The target is a fimbrial protein from Chitinimonas arctica, possibly a single domain of it. The site is made mostly of loops, with a few strand residues alongside, and the binder is an antibody Fv.

Target sequence: MPTFGKTCIAQADTWVPLYTAGAGKAPTFNLNMVNCSAGVVTVGFAIGTAGVTNGDRLEFNTPLDPAGQISNVLERTGIQMSAGESIYVRASAANVVDARAYGYED

Starting heavy and light chains: VH: QVQLVQSGAEVKKPGASVKVSCKAFGYTFTDYGIHWVRQAPGQGLEWVGWIDSEVDEARYAQKFQGRVTMTRDTSISTAYMELSRLRSDDTAVYYCARLNPDLSGGAMDYWGQGTMVTVSS VL: DIQMTQSPSSVSASVGDRVTIACQASQSISNFLNWYQQRPGKAPQLLIYKASNLKSGVPSRFSGSGSGTDFTLTINSLQPEDFATYYCQQAQDSPRTFGGGTKLEIK

The predicted pose of the binder on its target:
Amino acid sequence: MPTFGKTCIAQADTWVPLYTAGAGKAPTFNLNMVNCSAGVVTVGFAIGTAGVTNGDRLEFNTPLDPAGQISNVLERTGIQMSAGESIYVRASAANVVDARAYGYED
Amino acid sequence: QVQLVQSGAEVKKPGASVKVSCKAFGYTFTDYGIHWVRQAPGQGLEWVGWIDSEVDEARYAQKFQGRVTMTRDTSISTAYMELSRLRSDDTAVYYCARLNPDLSGGAMDYWGQGTMVTVSS
Amino acid sequence: DIQMTQSPSSVSASVGDRVTIACQASQSISNFLNWYQQRPGKAPQLLIYKASNLKSGVPSRFSGSGSGTDFTLTINSLQPEDFATYYCQQAQDSPRTFGGGTKLEIK
Repeated sequence: MPTFGKTCIAQADTWVPLYTAGAGKAPTFNLNMVNCSAGVVTVGFAIGTAGVTNGDRLEFNTPLDPAGQISNVLERTGIQMSAGESIYVRASAANVVDARAYGYED
Repeated sequence: QVQLVQSGAEVKKPGASVKVSCKAFGYTFTDYGIHWVRQAPGQGLEWVGWIDSEVDEARYAQKFQGRVTMTRDTSISTAYMELSRLRSDDTAVYYCARLNPDLSGGAMDYWGQGTMVTVSS
Repeated sequence: DIQMTQSPSSVSASVGDRVTIACQASQSISNFLNWYQQRPGKAPQLLIYKASNLKSGVPSRFSGSGSGTDFTLTINSLQPEDFATYYCQQAQDSPRTFGGGTKLEIK
């Protein structure tokens, strides 16, 4: 599946756009986020238009933990979005979470 | 016009608490986070913390952990900062400021007028 | 926490002068550096975001540069209304932190 977008989230506590669906597109995608740090980091994931508002959040403050807790990876699959919507990602620490969206769009 | 309007000056005794309000006008409150920054007389700016305006998420500078609580009421577009167990060195002007996600970097593009909190015995 | 060091702590200059203010981060902050102006008795106002971008309505005599750990604010052709204290602020990581400020005094 082609990558729609990828990033290492460079700024803490900020919704970062990852991909915007073009006119006439209806993507179905998977999202993968990995905590590359030795500490617990919380992550978020949203689909919105021109930012993140109420109802846009699909994940918020989800901990990515070391052993004995939730794993250091978040994976969500089969997610659909409409033209003009954007994928947003967020992490509680800078430069330690890689995020990737990949899938198929017509 | 974007505007942040803060509650009036407060005089408190050591050990008391203070709650400062910040009412937002001219934009969709839930789209922007609110930062709180203080400035002691004759001193520089010190970040206190940040609250998301939509969900109940806040982050505090470690210096204030356990003494500060940030909340909001989205129905009246208002953010709050409460600081407890006040000491004389908490005397400062407390500002709220809006985080602008469109500026890519989380700049504080609009600031309230400030609220003077004086802690004296 | 990322510490921000500003220099000088104060500067005296004449109208028409070029003034440069430095800001150094204790670790790389990429370009997530903002500059604020605070006039006496007033709230701070955003001047520059992401190191070099002027906020709308800020005069073009203000410019910012730098990345990584070293940043500068430059005022070309200083005007009387530029008498203020200037703060840098990193926005890469939590907590957000400010430099100590640079007070600009007009002779």

Nothing here is measured in a lab: the structures and the effect of every edit are computed predictions. Numbering runs sequentially along each chain and follows no antibody scheme. Each variant is built on the best design so far, the incumbent, and compared with it.

The first variant is heavy Glu57→Tyr / light Gln92→Thr. In CDR-H2, Glu57 forms a salt bridge with target Arg90 and rests against target Phe60 and Asn61. In CDR-L3, Gln92 hydrogen-bonds to the target backbone at Ala10 and Ala12. The variant comes out behind in the prediction, with no reliable placement on the target. The lost salt bridge is a plausible cause, though either edit could be responsible.

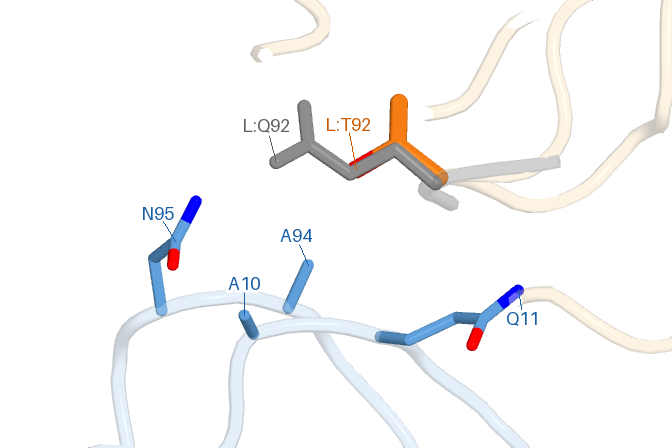
Light Gln92→Thr is laid onto the incumbent's pose near target Ala10 and Ala94, with the old side chain gray, the new one orange and target residues blue. Only one of the repeated predictions is pictured each time, with dashes for its possible hydrogen bonds; the text follows the consensus of the predictions, so the two can differ.

Heavy Glu54→Asp / light Asp93→Glu changes the length of two acids. Glu54, in CDR-H2, pairs with target Arg57 and hydrogen-bonds to target Asn54, while Asp93, in CDR-L3, lies against target Ala94. The predicted effect is negative, and the pose is uncertain. Both charges are preserved, which suggests that reach matters.

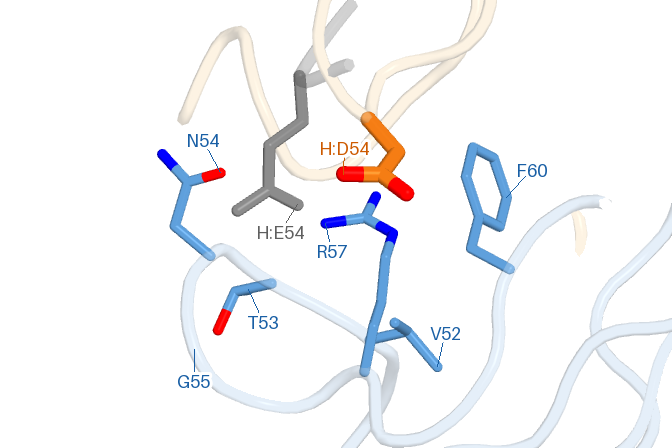
Heavy Glu54→Asp is overlaid on the incumbent's pose beside target Asn54 and Arg57.

Next comes heavy Glu57→Ser / heavy Gly105→Gln / light Gln92→Leu. Glu57 pairs with target Arg90, Gln92 bonds to target Ala10 and Ala12, and the backbone of Gly105, in CDR-H3, bonds to target Gln11. The combination underperforms in silico. No trustworthy pose emerges, but serine cannot replace the salt bridge, and glutamine may crowd the glycine's position.

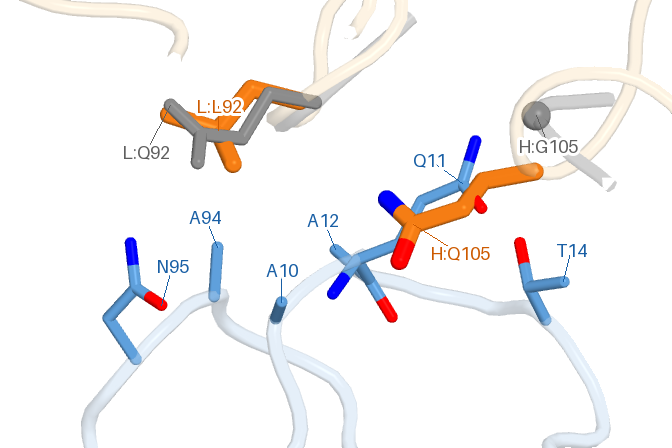
Light Gln92→Leu and heavy Gly105→Gln are set onto the incumbent's pose around target Ala10, Gln11 and Ala12.

Heavy Leu99→Arg alters a CDR-H3 residue that has no stable contact with the target. This edit is expected to help, and the variant becomes the incumbent. The arginine reaches the backbone of target Asp13, and that hydrogen bond probably outweighs the nearby positive charge of target Arg90. A backbone bond to target Gln11 also moves from heavy Gly105 to heavy Ser104.

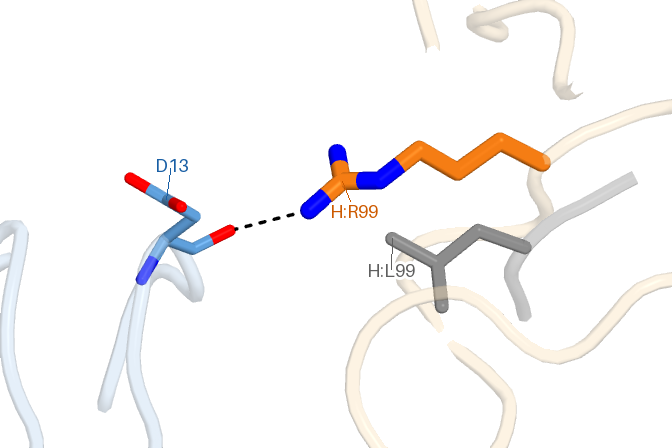
Heavy Leu99→Arg is shown with target Asp13.

Heavy Gly33→Tyr / heavy Arg99→Glu enlarges a CDR-H1 residue that makes no lasting contact and replaces the arginine bonded to target Asp13. The pair comes out ahead in the prediction, and both edits are carried forward. Tyr33 bonds to the Asp13 backbone and to target Arg90, while Glu99 makes no steady contact. Heavy Glu54 gains a bond to target Thr53, and heavy Ser104 and light Arg96 lose theirs to target Gln11 and Ala12. Position 33 may be the better place from which to reach Asp13, although neither edit is isolated.

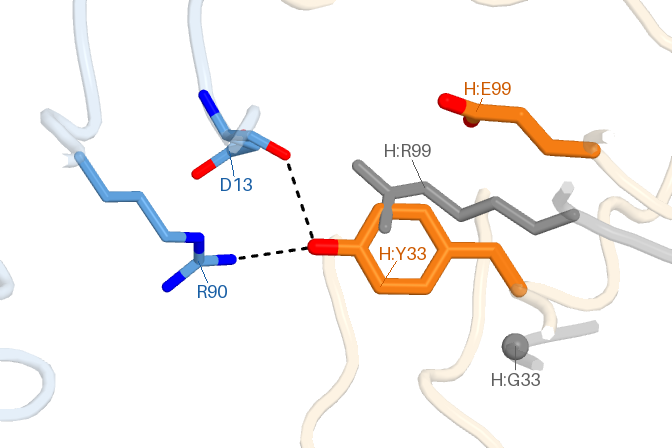
Heavy Gly33→Tyr and heavy Arg99→Glu appear with target Asp13 and Arg90.

The next variant is heavy Tyr33→Arg / light Gln92→Leu / light Asp93→Glu. On the target, the tyrosine bonds to Asp13 and Arg90, the glutamine to Ala10 and Ala12, and the aspartate to the Ala94 backbone. The variant outperforms the incumbent in silico and replaces it. Arg33 keeps the Asp13 backbone bond, Leu92 keeps the Ala12 backbone bond and contact with Ala94 but loses the Ala10 bond, and Glu93 only grazes the surface. Heavy Arg59 also loses a bond to target Asn61. These contacts do not explain the gain, though positive charge near Asp13 may contribute. Both light edits appeared earlier in losing variants, a reminder that a group's result is no verdict on each member.

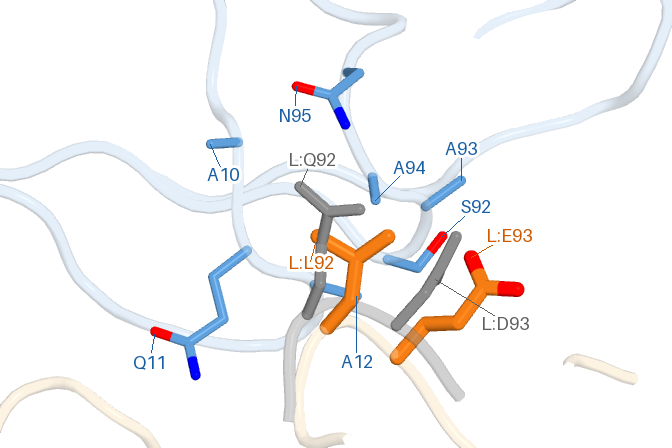
Light Gln92→Leu and light Asp93→Glu are drawn near target Ala10, Ala12 and Ala94.

Heavy Arg33→His / heavy Glu57→Lys / light Phe32→Ser changes the partners of target Asp13 and Arg90, along with a CDR-L1 ring that covers target Ala10 and Gln11. The predicted effect is strongly negative, with no dependable pose. A lysine facing Arg90 would turn attraction into repulsion, one of several possible costs.

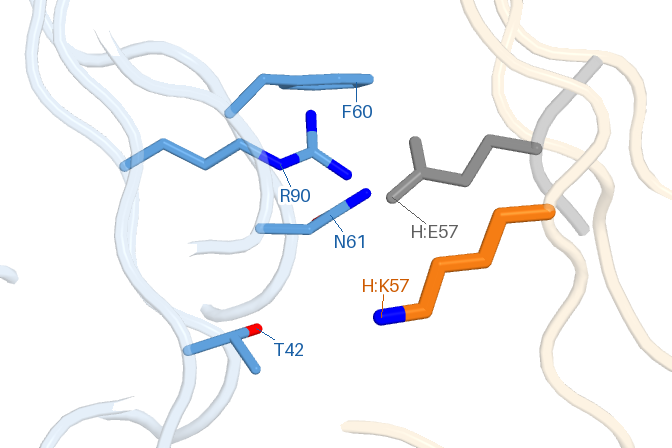
Heavy Glu57→Lys is shown with target Phe60, Asn61 and Arg90.

In heavy Trp50→His / heavy Gly106→Ile, the original CDR-H2 tryptophan lies against target Asp13 and the CDR-H3 glycine brushes target Gln11. This variant comes out far behind in the prediction and cannot be placed reliably. The smaller ring may leave a gap, or the branched isoleucine may strain its loop.

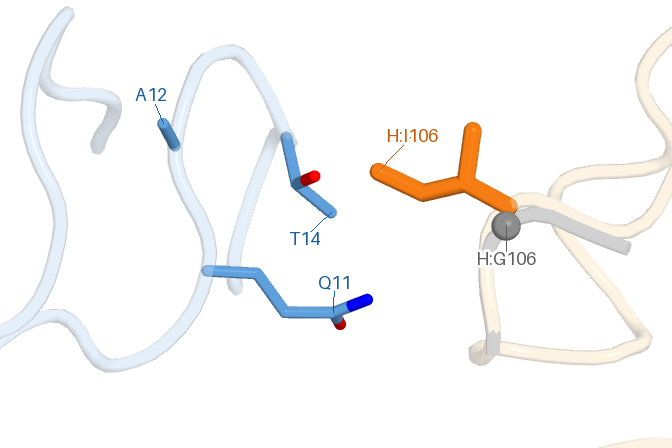
Heavy Gly106→Ile appears beside target Gln11, Ala12 and Thr14.

Heavy Arg33→Tyr, on its own, replaces the arginine that bonds to the backbone of target Asp13. It is expected to hurt, so arginine stays. Tyrosine keeps that bond and adds one to target Arg90, so the hydrogen bonds alone would mislead. Arginine's charge may better suit a position near the acidic Asp13.

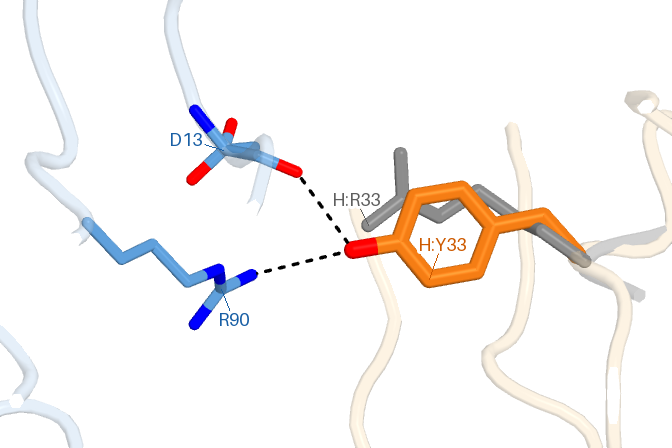
Heavy Arg33→Tyr is drawn with target Asp13 and Arg90.

Heavy Trp50→Tyr / heavy Glu54→His edits the ring against target Asp13 and the acid that engages target Thr53, Asn54 and Arg57. The pair underperforms by a wide margin in silico. Tyr50 makes only glancing contact, and His54 hydrogen-bonds to Asn54 and Arg57 without a salt bridge. Looser packing and the missing charge could both contribute.

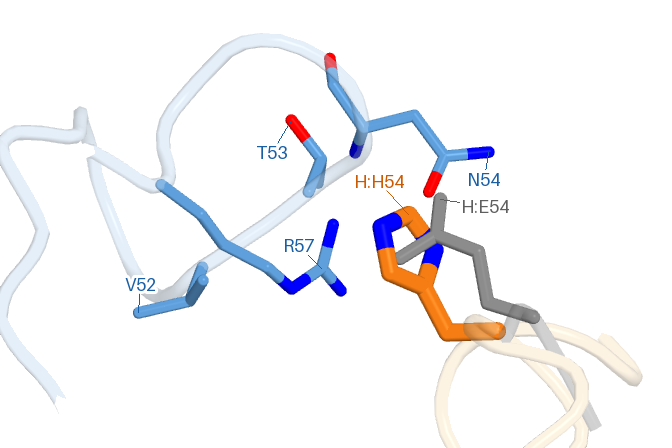
Heavy Glu54→His is shown among target Thr53, Asn54 and Arg57.

Heavy Glu57→Gln / heavy Gly106→Ser / light Glu93→Ile follows. Glu57 bonds to target Asn61 and Arg90, while the other two residues only skim the target. The set is expected to hurt considerably, and its pose is unresolved. Glutamine has nearly the shape of glutamate without its charge, making the salt bridge a reasonable suspect.

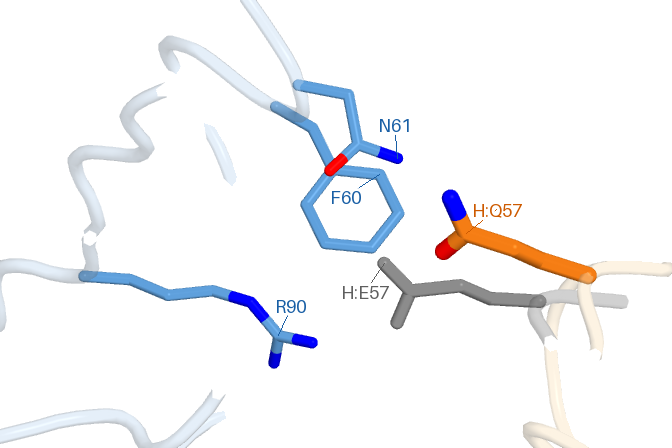
Heavy Glu57→Gln appears with target Phe60, Asn61 and Arg90.

Heavy Trp50→Lys / light Phe32→Asn puts polar side chains in place of two rings, one against target Asp13 and the other against target Ala10 and Gln11. The prediction puts it far behind, with no settled pose. Probably neither replacement supplies the broad face of an aromatic ring.

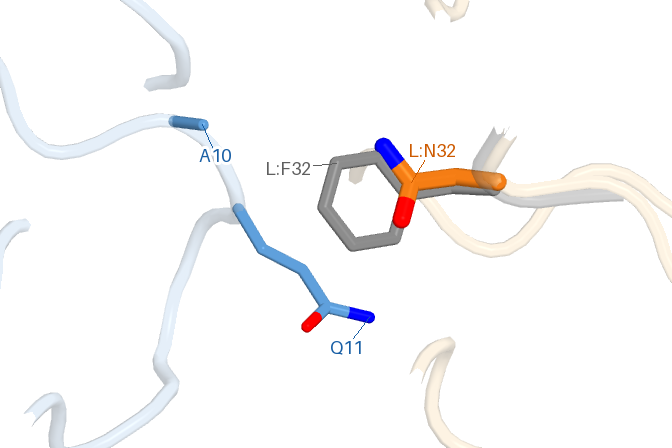
Light Phe32→Asn is laid onto the incumbent's pose by target Ala10 and Gln11.

In heavy Glu54→Tyr / heavy Ser104→Tyr / light Phe32→Gly, the original acid pairs with target Arg57, the serine grazes target Gln11, and the ring covers target Ala10 and Gln11. The predicted effect is large and negative. Tyr54 merely rests on target Asn54, and the other two make no stable contact. New bonds from heavy Asp102 to target Val52 and heavy Gly105 to Gln11 apparently cannot compensate.

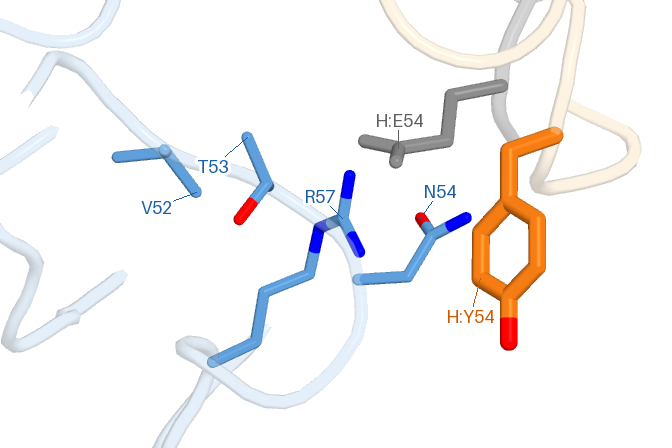
Heavy Glu54→Tyr is drawn near target Thr53, Asn54 and Arg57.

Next is heavy Arg59→Trp / light Phe32→Leu / light Leu92→Thr. Arg59, in CDR-H2, forms a salt bridge with target Asp13, and the light residues line the target from Ala10 to Ala12 and at Ala94. In silico, the variant underperforms badly and yields no credible pose. Losing the charge pair, reducing light-chain packing, or both could account for this.

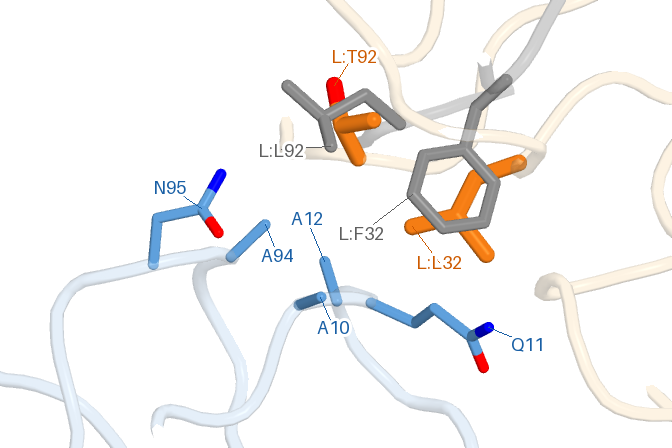
Light Leu92→Thr and light Phe32→Leu are shown with target Ala10, Gln11, Ala12 and Ala94.

Heavy Glu57→Ser / heavy Gly105→Glu removes the acid that bonds to target Asn61 and Arg90 and adds one where glycine brushes target Gln11. It comes out far behind in the prediction. The pose shifts, both new residues make only marginal contact, and heavy Glu54 lets go of target Thr53. Net charge is unchanged, so the acid's location seems to matter.

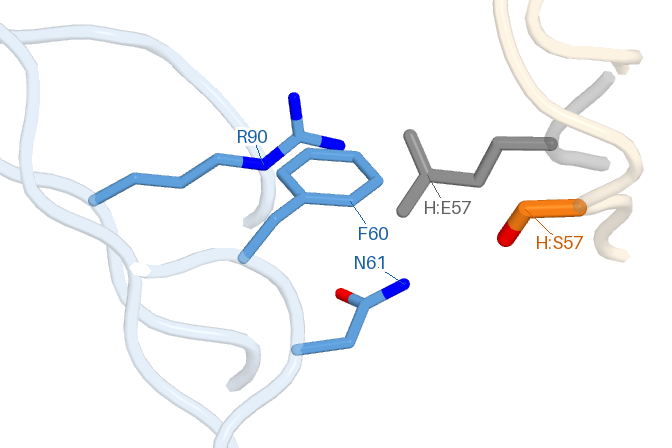
Heavy Glu57→Ser appears beside target Phe60, Asn61 and Arg90.

Heavy Trp50→Lys changes only the ring lying against target Asp13. The edit is expected to hurt greatly, and no reliable pose is found. Although lysine could in principle pair with aspartate, this position appears to need tryptophan's bulk, consistent with the histidine and tyrosine variants.

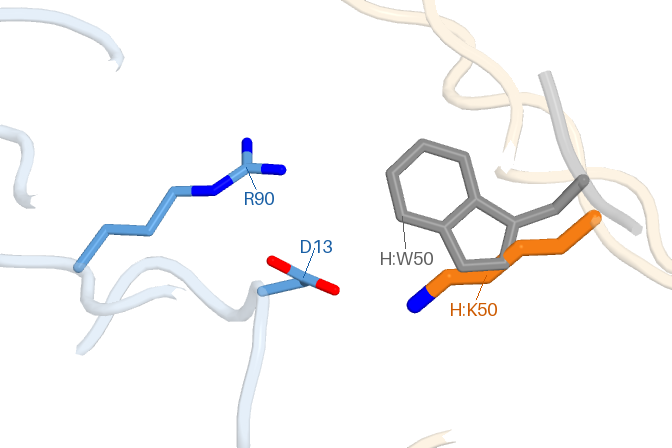
Heavy Trp50→Lys is drawn with target Asp13 and Arg90.

Heavy Glu57→Asn shortens and neutralizes the partner of target Asn61 and Arg90. Its predicted effect is strongly negative, and the placement is uncertain. This single edit suggests that glutamate's charge, reach or both are needed, which fits every other replacement there.

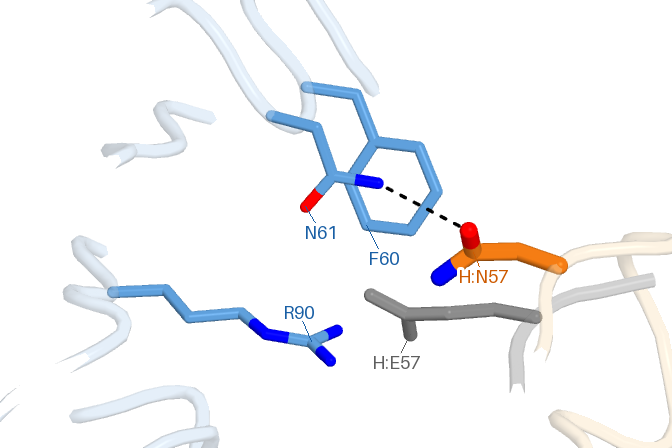
Heavy Glu57→Asn is shown near target Phe60, Asn61 and Arg90.

Heavy Glu54→Gln / light Phe32→Ser replaces the acid paired with target Arg57 and the ring over target Ala10 and Gln11. The variant falls far behind in the prediction. Gln54 keeps its packing but offers Arg57 only a hydrogen bond, and Ser32 scarcely reaches Gln11. Either loss could explain the drop.

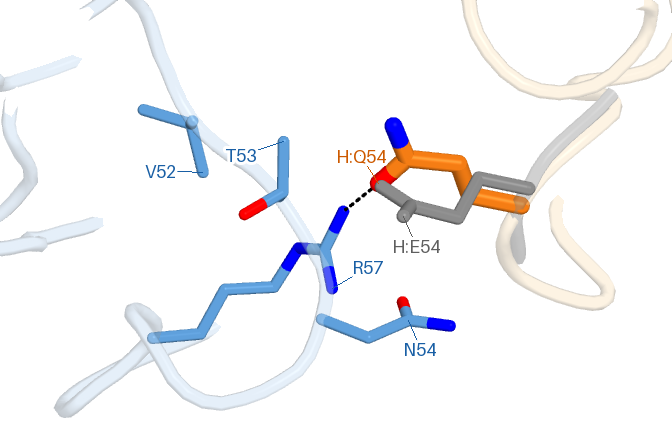
Heavy Glu54→Gln appears among target Thr53, Asn54 and Arg57.

The best design overall carries heavy Gly33→Arg / heavy Leu99→Glu / light Gln92→Leu / light Asp93→Glu. It comes out far ahead of the start in the prediction, and its interface is modelled with moderate confidence.

Final sequences: VH: QVQLVQSGAEVKKPGASVKVSCKAFGYTFTDYRIHWVRQAPGQGLEWVGWIDSEVDEARYAQKFQGRVTMTRDTSISTAYMELSRLRSDDTAVYYCARENPDLSGGAMDYWGQGTMVTVSS VL: DIQMTQSPSSVSASVGDRVTIACQASQSISNFLNWYQQRPGKAPQLLIYKASNLKSGVPSRFSGSGSGTDFTLTINSLQPEDFATYYCQQALESPRTFGGGTKLEIK

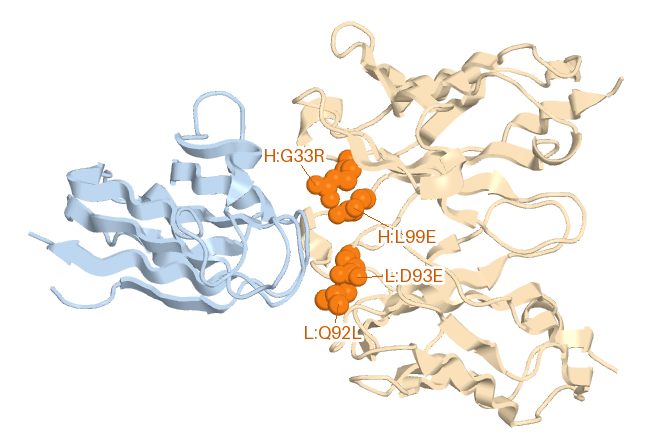
The whole final complex shows the target in pale blue and the binder in pale orange, with side chains that differ from the start as orange spheres.

The predictions favor a binder that surrounds target Asp13, with heavy Arg33 bonding to its backbone, heavy Arg59 pairing with its charge and heavy Trp50 lying against it. They also favor glutamates at heavy 57 and heavy 54, facing target Arg90 and Arg57 respectively. On the light chain, they favor an aromatic ring at 32 over target Ala10 and Gln11, with backbone bonds from 91 and 92 to target Gln11 and Ala12. Single edits support heavy Arg33, Trp50 and Glu57, while the rest is inferred from grouped edits and modelled contacts. The changes to avoid, by these predictions, are shortening or neutralizing those two glutamates, shrinking either aromatic side chain, and removing the arginines around target Asp13.